The target is a DNA-binding response regulator of the NarL/FixJ family from Hansschlegelia, possibly just one domain of it.

Target sequence: MRVLILEDQAIVGLEVEAIVRARLPGATVTLAATIREGRDVARGTVDLALLDIDVADGKTYELASDLDRAGARVIFVSGSTRADTPQGLTHLAFISKPFSHFEIVRAIEEACAEAPRARRTEDL

Starting nanobody, numbered sequentially along the chain: QVQLQESGGGLVQAGGSLRLSCTTSGLTSSTLFISWFRQAPGEEREFVGAIFLSYDRTDYADSVKGRFTISRDNAKNTFYLQMNSLKTEDTAVYYCAAFGEDEDIAGYLFYYWGQGTQVTVSS

A model of the two together, with the target as the first chain:
């Protein structure tokens, strides 16, 4: 499983990575600090993405939409309010900062439990 | 309960080296990483670097990459911050901290902090 974490605050990105690796010990985890870096990672396969909304080079909504259409499970992890989410993205999981370990783990478990073969096959 | 105590701070000339120690007790399987932070007078606490406890992974702030190294001694429950090529802007109180699940509130992530050790880099 290939996981993208996009967060421009290094320590927050490490906190999320620690939780992801503890729950998904076989995962390949890539941290990105900018949308540009995140798009470079998204040229390859991404199965799960945890995205901050506000990063140094803008808002991640368009990247999130692209990843969602490509079949990745996308989770927002943000200090922004859920109410600002564009209509086409309101179905994506949203975790408010500050977050608990439990919230991140639950979102991962829900995403992995829903990894139906039809969605993965359709997107590949 | 998780406890951390820093040591090894002091006065050092610019360009010099210093090694800080973080002696720990009470770490559990819910402890995810050990980190170093620093705080200069009048400034916010700044991330320096971290070492993950469950796999071979370290990371560093850009300002210290290539100069600072985190290591551990499992037998002594001690983590080290080796600081090389020190600059006057490295002057701060250095804290080690453990990040993991709160002892009292399951699912809540928390930092357990040491009391800090002063590092002063003179020009």
């Amino acid at each position: 499983m290939r996981v993208l974490i996009l967060e421009d605050q290094a320590i927050v990105g490490l906190e999320v990575e620690a939780i992801v690796r503890a729950r998904l010990p076989g995962a390949t985890v890539t941290l990105a600090a900018t949308i540009r870096e995140g798009r470079d990672v998204a040229r390859g396969t991404v199965d799960l993405a945890l995205l901050d909304i506000d990063v140094a080079d803008g808002k991640t909504y368009e990247l999130a939409s692209d990843l969602d259409r490509a079949g990745a499970r996308v989770i927002f992890v943000s200090g922004s309010t859920r109410a600002d989410t564009p209509q086409g993205l309101t179905h994506l999981a949203f975790i408010s900062k500050p977050f608990s370990h439990f919230e991140i783990v639950r979102a991962i478990e829900e995403a992995c439990a829903e990894a139906p073969r039809a969605r993965r096959t359709e997107d590949l | 309960q998780v406890q951390l105590q820093e040591s090894g701070g002091g006065l050092v000339q610019a360009g010099g080296s210093l090694r800080l120690s973080c002696t720990t007790s009470g770490l559990t399987s819910s402890t995810l990483f050990i980190s170093w932070f620093r705080q200069a007078p009048g400034e916010e606490r700044e991330f320096v670097g971290a070492i993950f406890l469950s796999y071979d992974r370290t990371d560093y702030a850009d300002s210290v990459k290539g100069r600072f190294t985190i290591s551990r001694d499992n037998a002594k429950n001690t983590f080290y911050l080796q600081m090389n090529s020190l600059k006057t802007e490295d002057t701060a109180v250095y804290y080690c901290a453990a990040f993991g699940e709160d002892e009292d509130i399951a699912g809540y992530l928390f930092y357990y902090w040491g009391q800090g050790t002063q590092v002063t880099v003179s020009s």

All structures and binding outcomes here are computed, and none has been checked by experiment.

The first trial changes the binder's arginine 57 to asparagine. In CDR2, this arginine forms a salt bridge with the target's Glu17, though it also lies near the like-charged Arg21. The variant is a far poorer predicted binder. It cannot be placed reliably on the target, probably because a short, neutral side chain cannot replace the charge pairing.

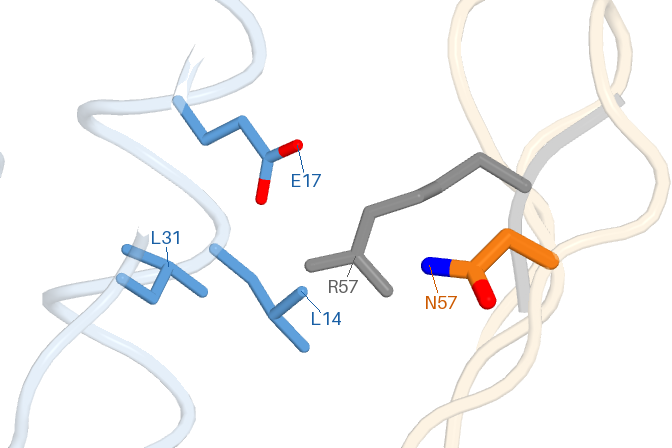
Arginine 57 to asparagine near the target's Leu14, Glu17 and Leu31, with the old side chain gray, the new one orange and target residues blue. In every panel, a dashed line is a polar contact in that particular model; the discussion ignores those that don't recur across predictions.

Next comes tyrosine 108 to glycine, at a CDR3 position that only grazes the target's Ser100. This gives a better predicted binder, which becomes the incumbent, the design to beat. The glycine just brushes the target's His101, so contacts do not explain the gain.

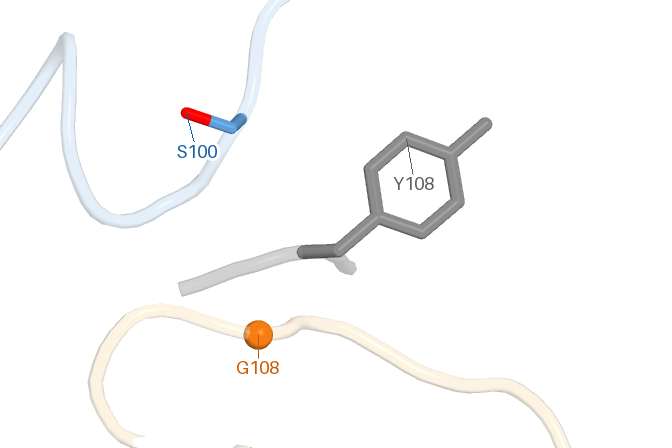
Tyrosine 108 to glycine, with the target's Ser100.

Back in CDR2, a trial takes tyrosine 55 to arginine. The tyrosine rests against the target's Arg21 and hydrogen bonds to it. The result is a much poorer predicted binder, with no dependable docking arrangement. Putting a positive charge beside Arg21 likely turns a favorable contact into repulsion.

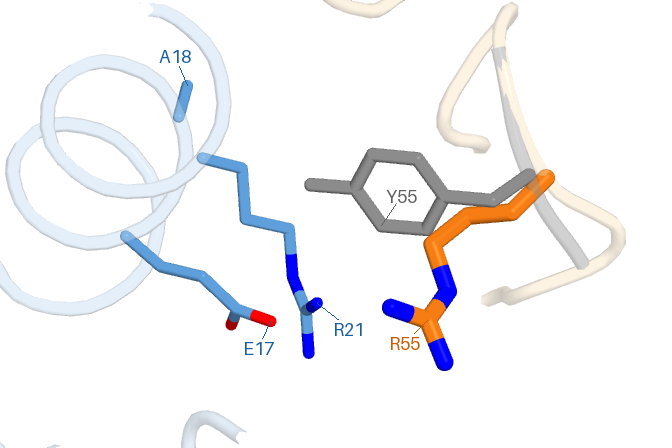
Tyrosine 55 to arginine, with the target's Glu17, Ala18 and Arg21.

In CDR1, the substitution is phenylalanine 33 to valine. The ring lies across the target's Ile11, Leu14, Glu15 and Ala18, along one face of a helix. Valine makes a far poorer predicted binder, and no convincing complex emerges. It is hydrophobic too, but presumably too small to cover that surface.

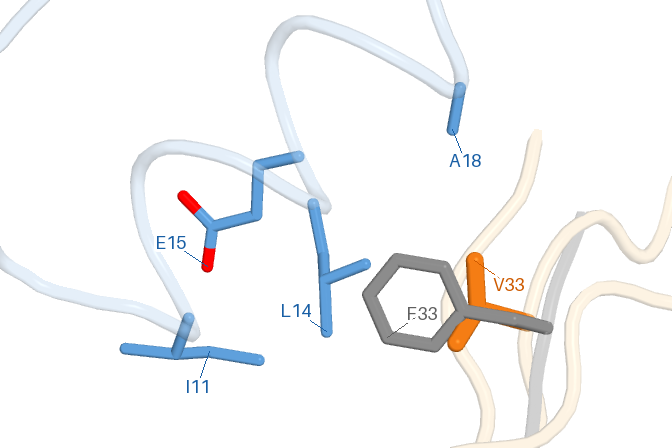
Phenylalanine 33 to valine, laid onto the earlier pose, with the target's Ile11, Leu14, Glu15 and Ala18.

The following trial changes aspartate 59 to tyrosine, where CDR2 leans on the target's Leu14. The variant is neither a better nor a poorer predicted binder, so the aspartate stays. Tyrosine keeps Leu14, reaches the target's Leu31 and hydrogen bonds to Glu17, a reminder that extra contacts need not bring a gain.

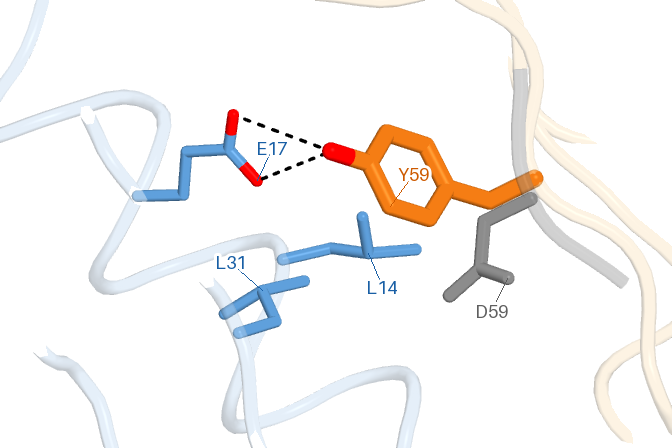
Aspartate 59 to tyrosine, with the target's Leu14, Glu17 and Leu31.

Also in CDR2 is phenylalanine 52 to arginine, replacing a ring that sits against the target's Leu14, Glu17 and Ala18. This one is a poorer predicted binder. The arginine keeps Leu14 and forms a salt bridge with Glu17, but leaves Ala18, and the pose shifts. The binder's Phe99 gains the target's His101, while Phe47 loses Ala10, Asp59 loses Leu14 and Arg57 gives up its own bridge to Glu17. The rearrangement seems to cost more than it returns.

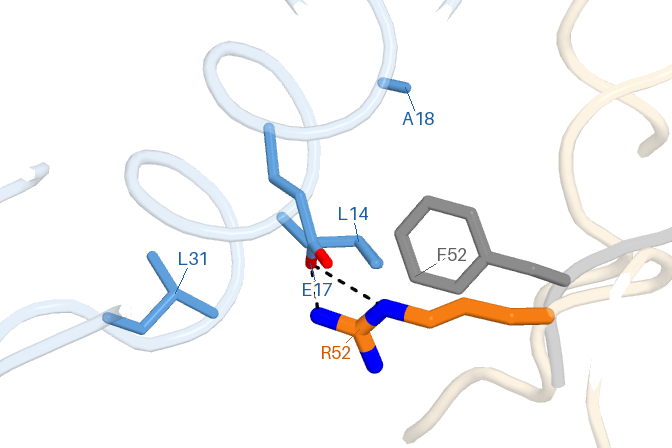
Phenylalanine 52 to arginine, with the target's Leu14, Glu17, Ala18 and Leu31.

Two substitutions then arrive together: leucine 32 to tyrosine in CDR1 and leucine 109 to phenylalanine in CDR3. Leu32 touches the target's Ala18, and Leu109 its Ile19 and His101. The pair yields a far better predicted binder, and both join Gly108 in the incumbent.

The old contacts survive. Both rings now reach the target's Ala22, and Phe109 adds Val105 and a backbone hydrogen bond to His101. Elsewhere, the binder's Tyr55 hydrogen bonds to Glu17 and its Phe99 meets His101. Larger rings plausibly cover this mostly nonpolar patch more fully, though neither substitution can be credited alone.

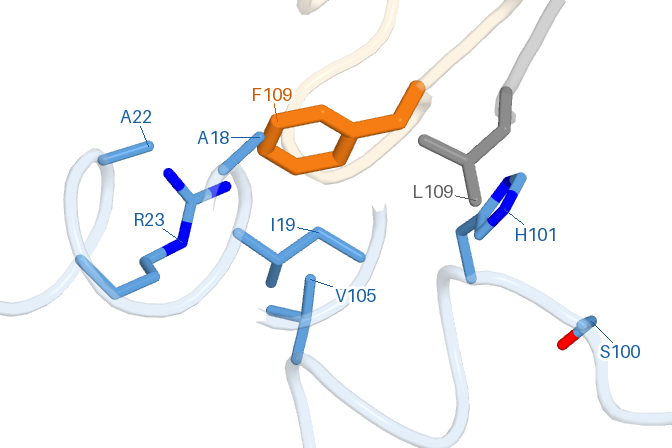
Leucine 109 to phenylalanine, with target residues including Ile19, Ala22, His101 and Val105.

Another trial changes arginine 57 to lysine, at the salt bridge with the target's Glu17. The variant is about as good a predicted binder as the incumbent, which keeps its arginine. Lysine preserves the bridge and lies against Glu17. Taken with the asparagine result, this suggests that a long, positive side chain is what counts here.

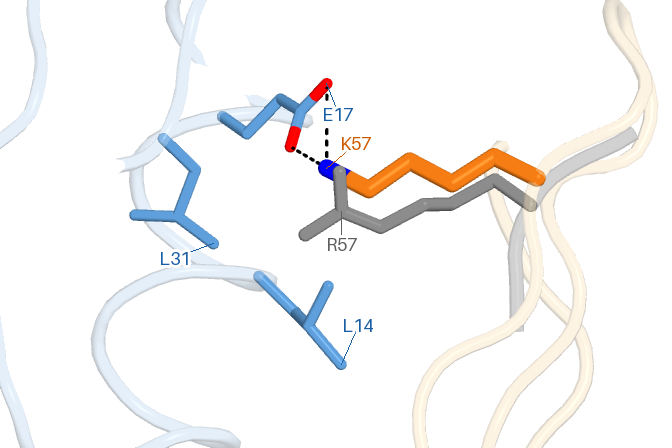
Arginine 57 to lysine, with the target's Leu14, Glu17 and Leu31.

Within CDR3, phenylalanine 99 to serine is paired with isoleucine 105 to lysine. Phe99 contacts the target's Glu15, Ala18 and His101, and Ile105 its Phe102. Together they make a much poorer predicted binder.

Neither new residue keeps a stable contact. The binder's Glu101 and Gly107 pick up hydrogen bonds to the target's His101, but Glu101 loses its salt bridge with Arg23, Tyr32 leaves Ala22, and Tyr55 loses its bond to Glu17. The new polar contacts apparently cannot repay the lost packing, though the blame cannot be divided between the substitutions.

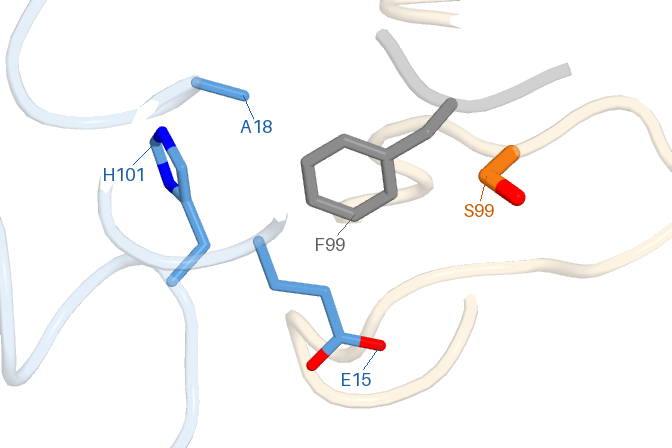
Phenylalanine 99 to serine, with the target's Glu15, Ala18 and His101.

Next is phenylalanine 33 to arginine, again at the ring spanning the target's Ile11, Leu14, Glu15 and Ala18. A far poorer predicted binder results, with no trustworthy pose. Arginine could in principle pair with Glu15, but its charge probably sits badly among the nonpolar neighbors.

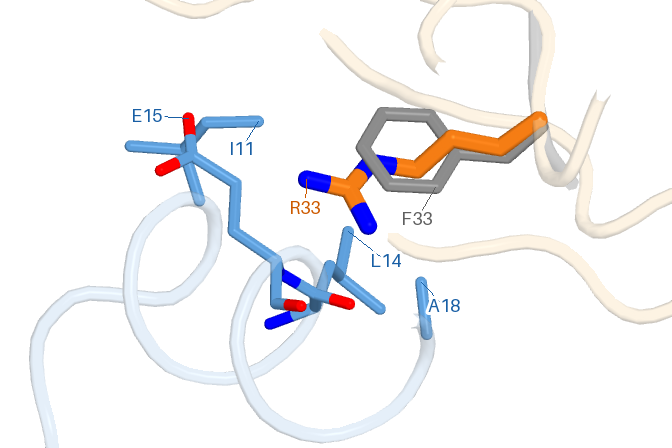
Phenylalanine 33 to arginine, laid onto the earlier pose, with the target's Ile11, Leu14, Glu15 and Ala18.

A further trial combines phenylalanine 33 to isoleucine with phenylalanine 99 to tyrosine. Both rings touch the target's Glu15 and Ala18, with Phe33 also on Ile11 and Leu14, and Phe99 on His101. The combination is a much poorer predicted binder. Tyr99 retains its contacts and adds a hydrogen bond to His101, whereas Ile33 loses Ile11 and Glu15. That makes position 33 the likelier culprit, although this trial does not isolate it.

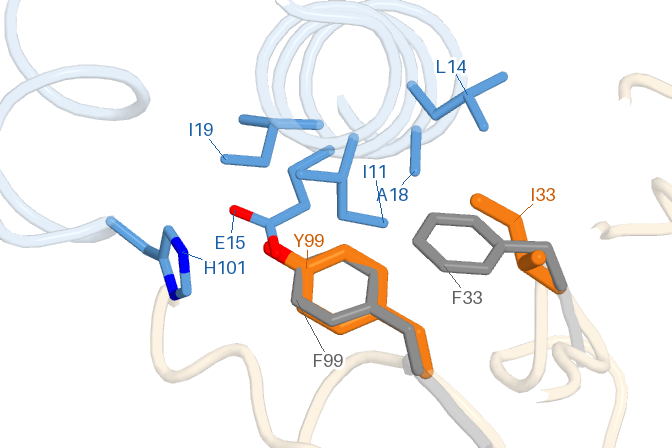
Phenylalanine 33 to isoleucine and phenylalanine 99 to tyrosine, with target residues including Ile11, Leu14, Glu15, Ala18 and His101.

Changing phenylalanine 109 to tyrosine adds a hydroxyl to the ring that contacts the target's Ile19, Ala22, His101 and Val105. The design is a poorer predicted binder for it. Tyrosine keeps Ile19 and His101, including the backbone bond, and hydrogen bonds to the target's Arg23, while the binder's Arg57 settles against Glu17. But the Ala22 and Val105 contacts go, perhaps because accommodating the hydroxyl pulls the ring away from them.

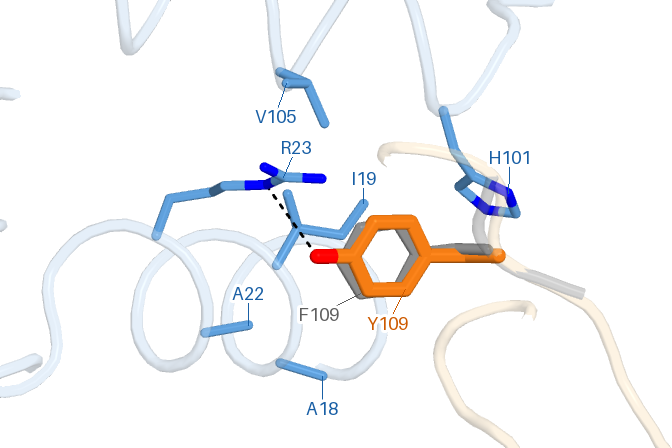
Phenylalanine 109 to tyrosine, with target residues including Ile19, Ala22, Arg23, His101 and Val105.

The binder's CDR3 then takes glutamate 101 to isoleucine, at a residue that forms a salt bridge with the target's Arg23. This is a far poorer predicted binder. Isoleucine only skims the target's Ala22. In addition, the binder's Ile105 loses Phe102, and its Phe109 loses the backbone bond to the target's His101, suggesting that the bridge helps hold the loop in place.

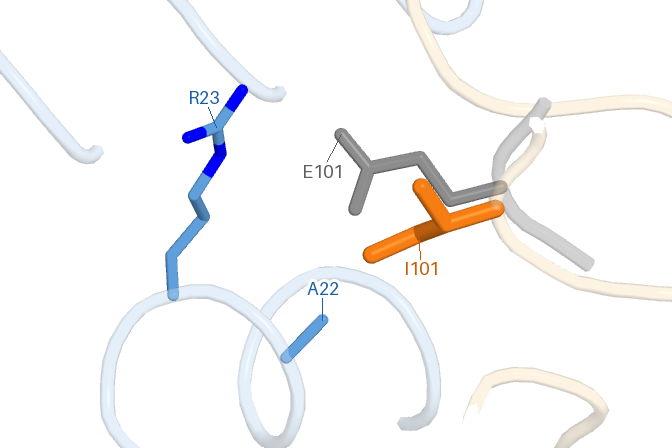
Glutamate 101 to isoleucine, with the target's Ala22 and Arg23.

The substitution of phenylalanine 52 to arginine recurs, now in an incumbent carrying Tyr32 and Phe109. The ring again touches the target's Leu14, Glu17 and Ala18. This time the variant is a better predicted binder and becomes the incumbent.

As before, Arg52 lies against Leu14 and takes over the Glu17 salt bridge from the binder's Arg57, and Asp59 loses Leu14. Tyr55 also loses its bond to Glu17. Here, however, the pose holds and the binder's Phe47 stays on Ala10. Tyr32 and Phe109 may steady the complex enough for the new bridge to pay off, so a substitution's value can depend on its background.

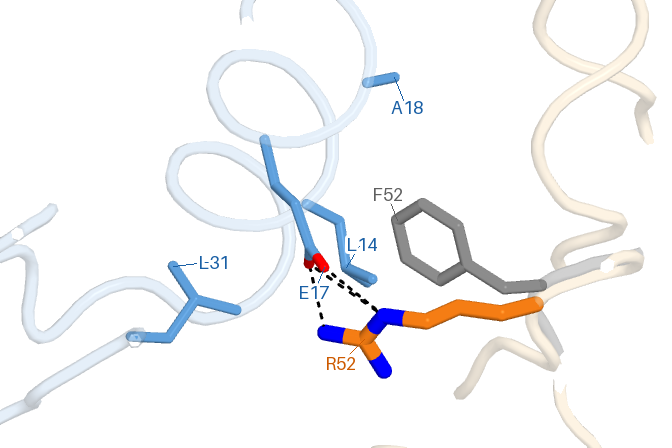
Phenylalanine 52 to arginine, with the target's Leu14, Glu17, Ala18 and Leu31.

Then comes phenylalanine 33 to asparagine, with the ring still covering the target's Ile11, Leu14, Glu15 and Ala18. The variant is a far poorer predicted binder and finds no reliable position on the target. A small polar amide likely offers neither the area nor the hydrophobicity this spot needs.

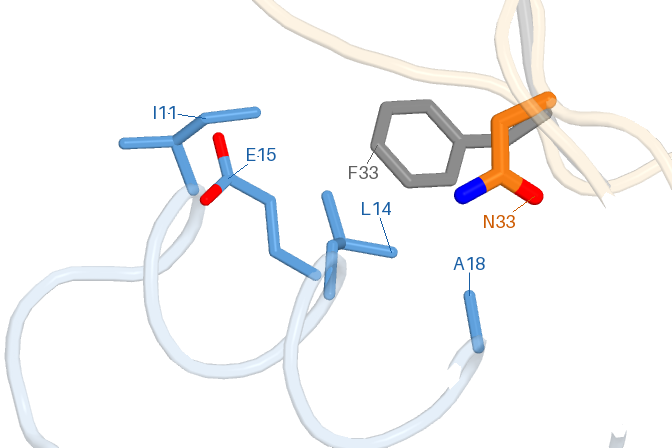
Phenylalanine 33 to asparagine, laid onto the earlier pose, with the target's Ile11, Leu14, Glu15 and Ala18.

The best design overall carries leucine 32 to tyrosine, phenylalanine 52 to arginine, tyrosine 108 to glycine and leucine 109 to phenylalanine. It is a far better predicted binder than the starting nanobody, with a confidently modelled interface.

Final sequence: QVQLQESGGGLVQAGGSLRLSCTTSGLTSSTYFISWFRQAPGEEREFVGAIRLSYDRTDYADSVKGRFTISRDNAKNTFYLQMNSLKTEDTAVYYCAAFGEDEDIAGGFFYYWGQGTQVTVSS

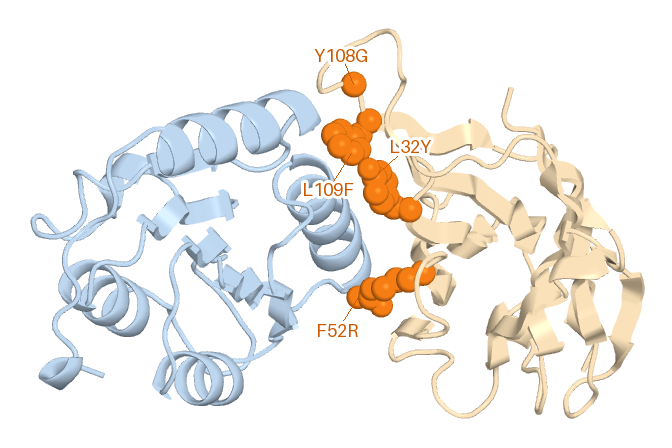
The whole final complex, with the target pale blue, the binder pale orange and side chains that differ from the start as orange spheres.

The predictions favor aromatic cover for this target's helical surface. The binder's Phe33 spans Ile11, Leu14, Glu15 and Ala18, and every variant replacing it fares much worse. Tyr32 and Phe109 extend the cover to Ala22, with Phe109 also reaching Ile19, His101 and Val105. Phe99 and Ile105 add packing at the target's His101 and Phe102. Framework Phe37 and Phe47 on Ile11, and Tyr111 bonded to Glu15, complete the interface but were never varied.

Around that core, the predictions favor complementary charge: a long, positive side chain for the target's Glu17, from binder position 57 or, with Tyr32 and Phe109 present, from 52, and a glutamate at binder position 101 for Arg23. They also prefer glycine to tyrosine at 108. They disfavor arginine at 55 beside the target's Arg21, smaller or polar residues at 33, and trading nonpolar packing for a hydrogen bond, as tyrosine does at 109.